User: The target is the mitochondrial inner membrane protease ATP23 from Botryosphaeriaceae.

Target sequence: MDPETKPVPRPPTTTTDEPDPSFYTWRTFFSILSGQATPDERRAYFQTRDILREDRDIARVEAHRDWLFQYSPIVRFLREEINKLGGDVGPHNVRCRRCTTAQGGGIDQDYGVLICANHMRNRGHVEDTIAHEMVHAYDYLRFKVDRWNLRHQACTEVSLRGPIVDMRRYSWW

Starting minibinder: DDDDDDDDDDDDDELKKMIKIYRYLARIAYRELRRELKEYYKNKGSGKPKKLLKEARELIYLLIEFWNAIKYLEYLLN

The two are predicted to dock like this:
Amino acid sequence: MDPETKPVPRPPTTTTDEPDPSFYTWRTFFSILSGQATPDERRAYFQTRDILREDRDIARVEAHRDWLFQYSPIVRFLREEINKLGGDVGPHNVRCRRCTTAQGGGIDQDYGVLICANHMRNRGHVEDTIAHEMVHAYDYLRFKVDRWNLRHQACTEVSLRGPIVDMRRYSWW
Amino acid sequence: DDDDDDDDDDDDDELKKMIKIYRYLARIAYRELRRELKEYYKNKGSGKPKKLLKEARELIYLLIEFWNAIKYLEYLLN
């Protein structure tokens, strides 16, 4: 049963980062569908839902991740290309977590990929997210390896690689 | 007489248009990359066609260039 039939909602909380579970009701859900819910009500509803679904979402997305590394042509190809550059991205360093931000994924500074399990719709979406982050890992490794080789022609293209350092803020697809 | 407002509006509109174009091109390149790699692995029993692997790497380079352009344009908007 999601959302659940819960007690009458309490007044809104004053804490901005803590979800108020009293908004996780059918009444709030229909207000969201009709566009009548406030931003705070909408945020509290979905944050509570994601907390309640966390284990299920992570397990589902981990199963998709494992399948994709075994059978997905693009994920397997990208893994091989990353290996040629001396790196690796595999099931062992693709972490599936509940995220409180709107992002779909990112690259952890500890050389890992983050997948926001609560934002994944299906296996295709997980594939697109993993492939996206693997292309960034490939580019980072290529740039690091080729830094001396110096695509000094790339400097004449206004150093587009300079602003790309923070890959955790990518929002694609 | 706020010149910043006028300059920001015109420049932002052009930057947003460029971002939309690069996002579209990146989406096309990614879809083609998926298609080519699907074909590559479907033909694995007949040997690996080097031409498909070269085209796949070229599409990866195009993706990277389009994404870098988007990231730089988004930086200019902020």

Expert: Every structure and every effect on binding here is computed, a model's judgment of the interface rather than a measurement.

User: The first step combines K38F, Y41N, I70W and K71F. The binder's Lys38 grazes the target's Pro73, Tyr41 rests on Pro73 and Arg76, and Ile70 and Lys71 make no lasting contact. Is this variant predicted to bind worse than the start?

Expert: Yes, far worse. Phe71 reaches the target's His136 and Tyr170, and Trp70 brushes Trp172, but Asn41 loses Arg76 and Phe38 finds no stable partner. Losing the ring at 41 may matter, though no replacement can be singled out.

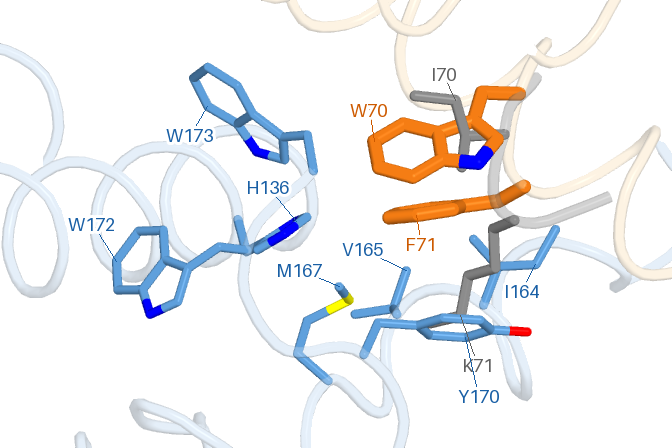
K71F and I70W near the target's His136, Tyr170 and Trp172, with old side chains gray, new ones orange and target residues blue. In every panel, a dashed line is a polar contact in that particular model; some don't hold up in repeat predictions, and the text doesn't count them.

User: Next is Y61E, in the binder's second helix, where Tyr61 lies against the target's Arg142. Does the modelled binder become less sticky?

Expert: Yes, much less sticky in the model. Glu61 forms a salt bridge with Arg142, and the binder's Arg34 gains contact with Ile74. An exposed charge pair probably cannot make up for a broad ring lying against the arginine.

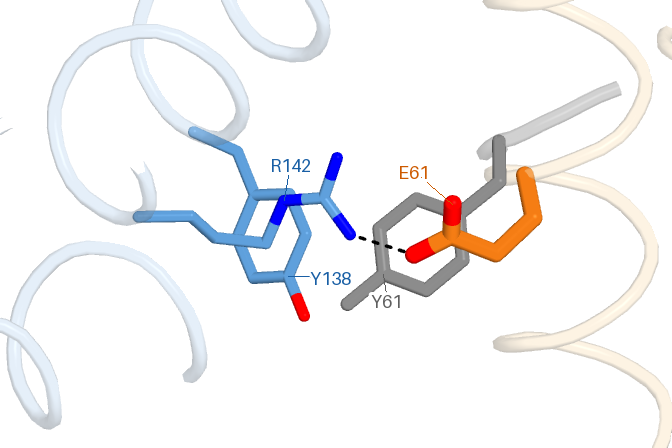
Y61E beside the target's Tyr138 and Arg142.

User: Take L33V, R34G, L37W and W67F together. On the target, Leu33 touches Ile74, Arg34 pairs with Glu127, Leu37 covers Pro73, Ile74 and Phe77, and Trp67 meets His132, Val135 and His136. Would the predicted complex be more or less stable?

Expert: Far less stable, with no reliable placement of the binder. Glycine might weaken the first helix, or tryptophan might crowd the target, but these effects cannot be separated.

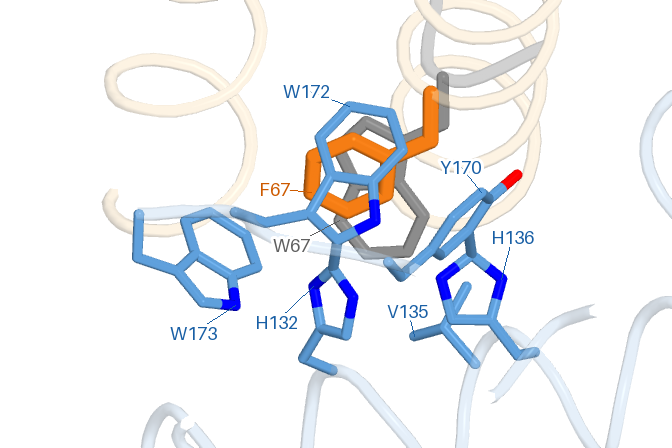
W67F, overlaid on the earlier pose, near the target's His132, Val135 and His136.

User: K71M replaces a second-helix lysine with no steady hold on the target. Is predicted binding worse than for the running best?

Expert: No, they're comparable. Met71 finds no lasting partner either, so the starting design stays.

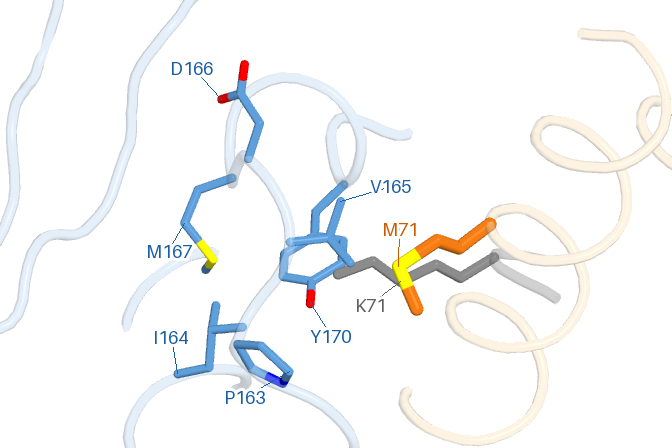
K71M near the target's Ile164, Met167 and Tyr170.

User: With I60L, where the binder's Ile60 sits against the target's Phe77 and Tyr138, is the binder expected to become less sticky?

Expert: No, it is predicted to be stickier, and this becomes the running best. Leu60 keeps both partners and adds Leu78 and Val135. As the pose shifts, the binder's Ile64 gains Tyr138 and its Tyr30 loses Ile74. Leucine branches farther from the backbone, which probably suits this hydrophobic patch between target helices.

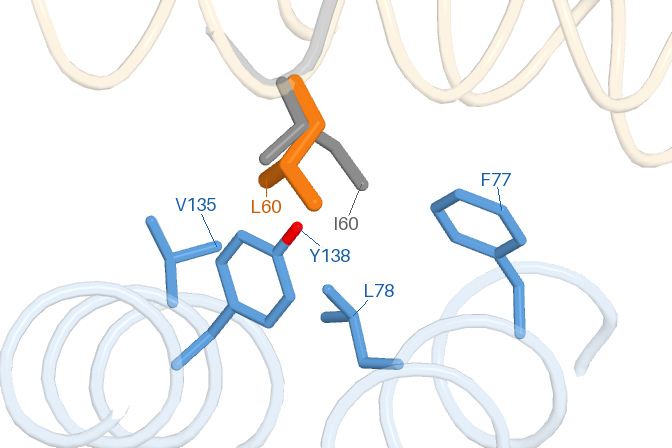
I60L among the target's Phe77, Leu78, Val135 and Tyr138, with the old binder overlaid on the new pose.

User: If W67F went in alone, replacing the tryptophan against the target's His132, Val135 and His136, would the computed complex be more or less stable?

Expert: About equally stable, so it is not kept. Phe67 holds those contacts and adds Trp172 and Trp173, while the binder's Tyr30 also reaches Trp173. The smaller ring seems sufficient, though the added contacts bring no clear gain.

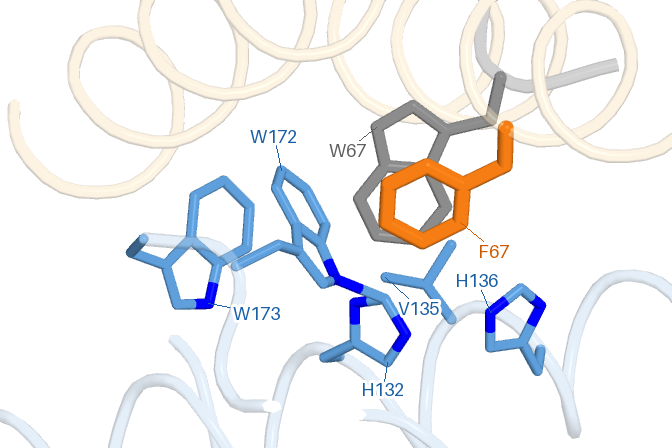
W67F among the target's His132, Val135, His136, Trp172 and Trp173.

User: Y30R changes a first-helix tyrosine that touches the target's Asp128 and Ala131 and hydrogen-bonds to Asp128. Is the variant predicted to bind worse?

Expert: Yes, far worse, and the model cannot dock it convincingly. Arginine could in principle pair with the nearby acids, but the site apparently depends on tyrosine's flat ring, its hydroxyl, or both.

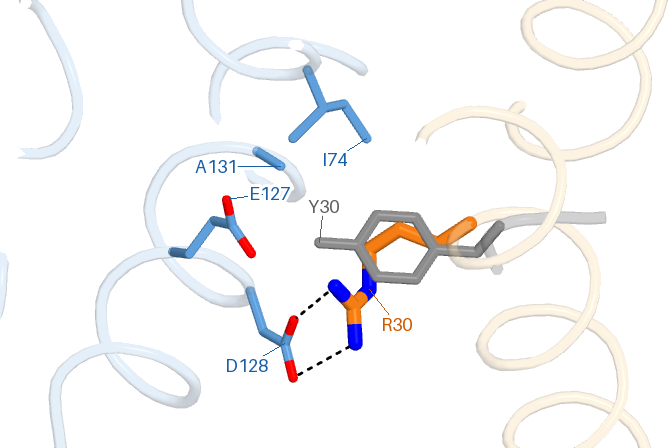
Y30R near the target's Ile74, Glu127, Asp128 and Ala131.

User: Y41F removes the hydroxyl from the binder ring resting on the target's Pro73 and Arg76. Does the modelled binder lose stickiness?

Expert: No, it is about equally sticky in the model, and the running best stands. The pose moves, but Phe41 keeps both partners, suggesting that the hydroxyl is dispensable.

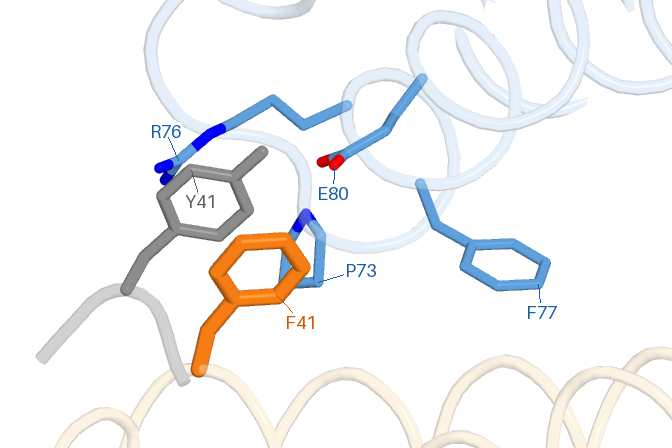
Y41F beside the target's Pro73, Arg76, Phe77 and Glu80.

User: This step joins L33Y, Y41R, A56G and Y72R. Leu33 touches the target's Ile74, Tyr41 its Pro73 and Arg76, and Ala56 its Phe77, while Tyr72 has no regular partner. Is the predicted complex more or less stable?

Expert: Much less stable, and no trustworthy pose emerges. Arg41 could repel the target's Arg76, and Gly56 could loosen the second helix, but neither explanation is tested alone.

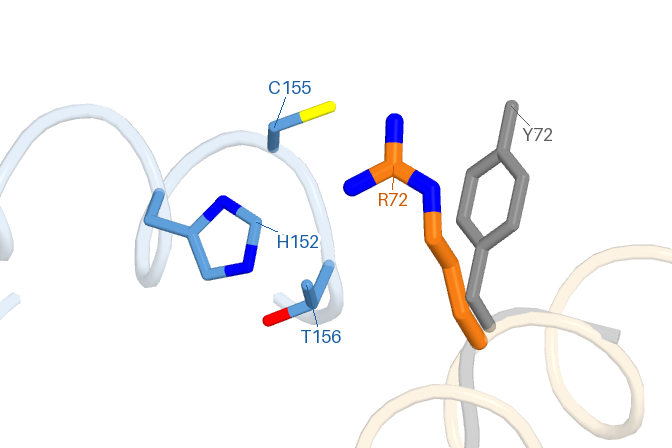
Y72R, overlaid on the earlier pose, near the target's His152, Cys155 and Thr156.

User: In L63P, the replaced leucine sits in the binder's second helix, against the target's Val135. Is predicted binding worse than for the running best?

Expert: Yes, far worse. Pro63 has no steady contact, the pose shifts, and the binder's Tyr41 and Tyr61 lose their packing on Arg76 and Tyr138, respectively. Proline lacks the backbone hydrogen that helices rely on, so distortion probably spreads beyond this site.

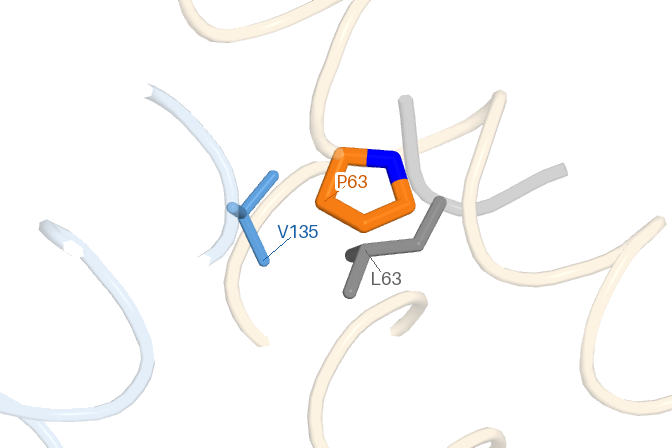
L63P beside the target's Val135.

User: Now Y61Q. In the running best, Tyr61 lies against the target's Tyr138 and Arg142 and hydrogen-bonds to Tyr138. Is the binder expected to be less sticky?

Expert: Yes, the prediction is less sticky. Gln61 hydrogen-bonds to Arg142 but gives up the packing, and a new contact between the binder's Tyr72 and Val158 does not compensate. As with glutamate, a polar link seems a poor substitute for the ring.

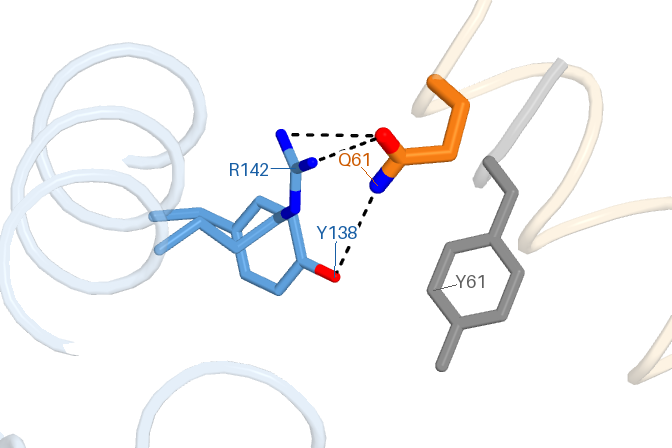
Y61Q beside the target's Tyr138 and Arg142.

User: Consider K38A, A56S, L60A and I64L. On the target, Lys38 skims Pro73, Ala56 touches Phe77, Leu60 contacts Phe77, Leu78, Val135 and Tyr138, and Ile64 meets Val135, Tyr138 and Asp139. Would the computed complex gain or lose stability?

Expert: It loses a great deal, and the binder's position becomes uncertain. Shrinking Leu60 plausibly leaves the hydrophobic patch unfilled, although the other replacements may contribute.

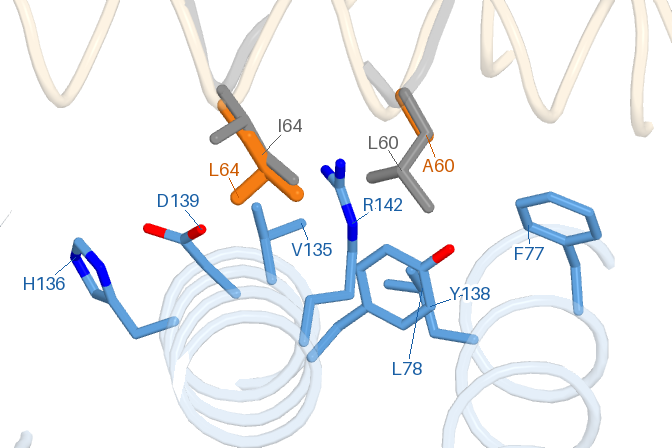
I64L and L60A, overlaid on the earlier pose, near the target's Phe77, Leu78, Val135, Tyr138 and Asp139.

User: L37M alters the first-helix leucine covering the target's Pro73, Ile74 and Phe77. Is it predicted to bind worse?

Expert: No, the two are comparable, so it is not adopted. Met37 touches the same residues, and the binder's Leu33 gains Phe77. A flexible side chain of similar size appears to do the same job.

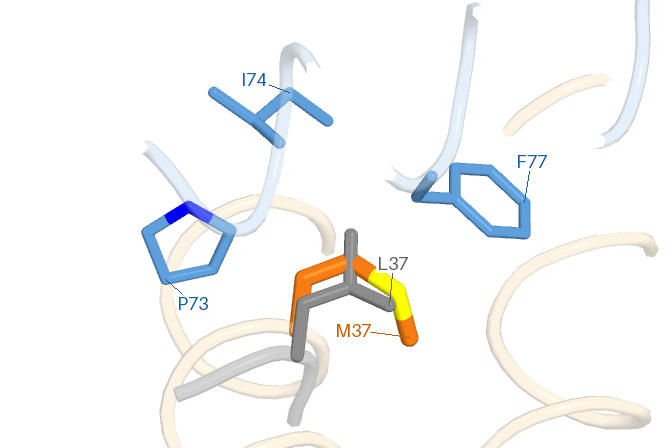
L37M against the target's Pro73, Ile74 and Phe77.

User: With L37A, at that same leucine over Pro73, Ile74 and Phe77, does the modelled binder become less sticky?

Expert: No, stickier by prediction, making this the running best. Ala37 retains those partners in a shifted pose. The binder's Leu33 gains Phe77, Lys38 settles on Pro73, and Tyr41 hydrogen-bonds to the backbone of Arg76, though Leu60 loses Phe77. A small side chain probably lets the first helix sit closer.

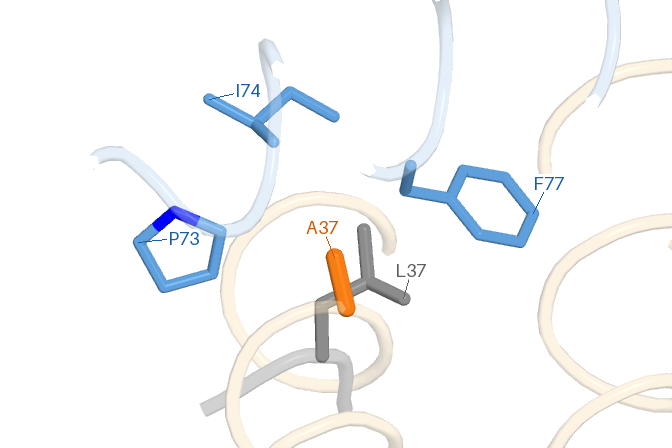
L37A against the target's Pro73, Ile74 and Phe77.

User: Next come R34K, Y41F, I64A and W67F. Arg34 now touches the target's Ile74 and pairs with Glu127. Tyr41 lies on Pro73, Arg76, Phe77 and Glu80, hydrogen-bonding to Glu80 and the nearby backbone. Ile64 meets Val135, Tyr138 and Asp139, and Trp67 meets His136 and Tyr170. Is the predicted complex more or less stable?

Expert: More stable, and all four carry forward. Lys34 keeps Ile74 and switches its salt bridge to Asp128. Phe41 keeps the packing without the hydrogen bonds. Ala64 trades Val135 for Arg142, and Phe67 contacts His132, Val135, His136 and Trp172. The binder's Leu60 regains Phe77 but loses Val135, while Tyr30 regains Ile74 and Arg57 reaches Lys84. Smaller side chains may allow a snugger fit, but the credit belongs to the group: Y41F and W67F each made little difference alone in an earlier design.

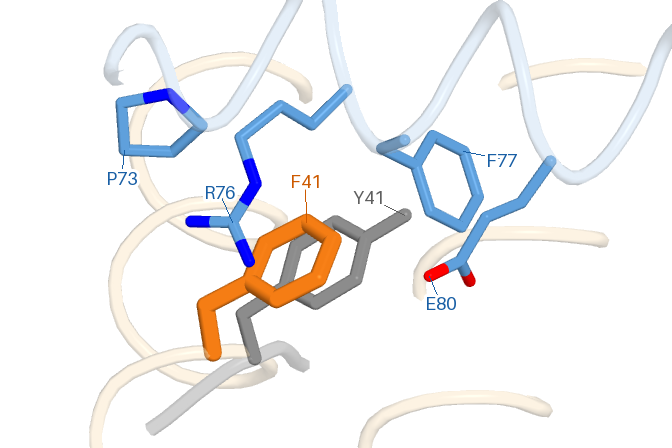
Y41F beside the target's Pro73, Arg76, Phe77 and Glu80.

User: K38A shortens the binder lysine resting on the target's Pro73. Is predicted binding worse than for the running best?

Expert: No, it's comparable, and Lys38 stays. Ala38 still touches Pro73, so the long charged side chain seems to add little.

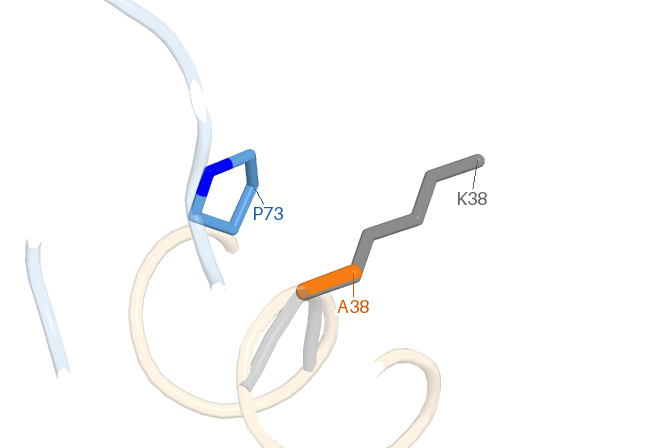
K38A beside the target's Pro73, with the old binder overlaid on the new pose.

User: Which design is best overall, and what does this target want?

Expert: The best carries R34K, L37A, Y41F, I60L, I64A and W67F. It is predicted to bind far better than the start, with a confidently modelled interface.

Final sequence: DDDDDDDDDDDDDELKKMIKIYRYLARIAYRELKREAKEYFKNKGSGKPKKLLKEARELLYLLAEFFNAIKYLEYLLN

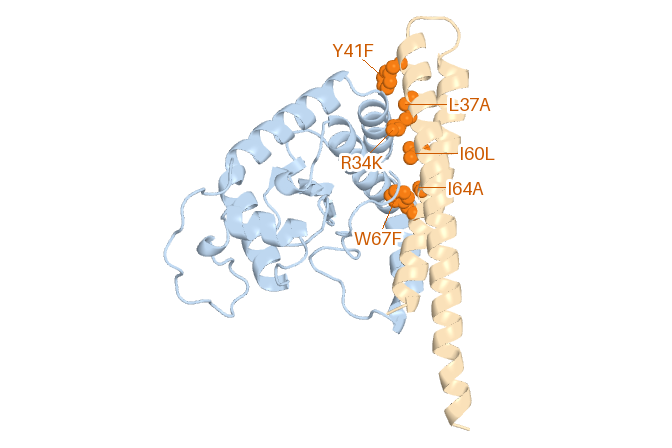
The final complex, with the target pale blue, the binder pale orange and side chains that differ from the start as orange spheres.

The predictions favor two intact helices covering the target's hydrophobic surface around Pro73, Ile74, Phe77, Val135 and Tyr138. On the binder's first helix, they favor Tyr30 against Asp128 and Ala131, a small residue at 37, and an aromatic ring at 41. On the second, they favor leucine at 60, Leu63 against Val135, and tyrosine at 61 against Arg142, with either phenylalanine or tryptophan at 67.

Lys34 and Ala64 are supported only as part of a group, and positions 38 and 71 tolerate the single replacements tried. The final model also has salt bridges from the binder's Lys44, Arg57, Glu65, Lys71 and Glu74 to the target's Glu80, Glu81, Arg142, Asp139 and Arg168, respectively, though their value is not isolated.

The predictions argue against proline within the second helix, and against trading Tyr30 or Tyr61 for the charged or polar side chains tried, even when a new salt bridge forms.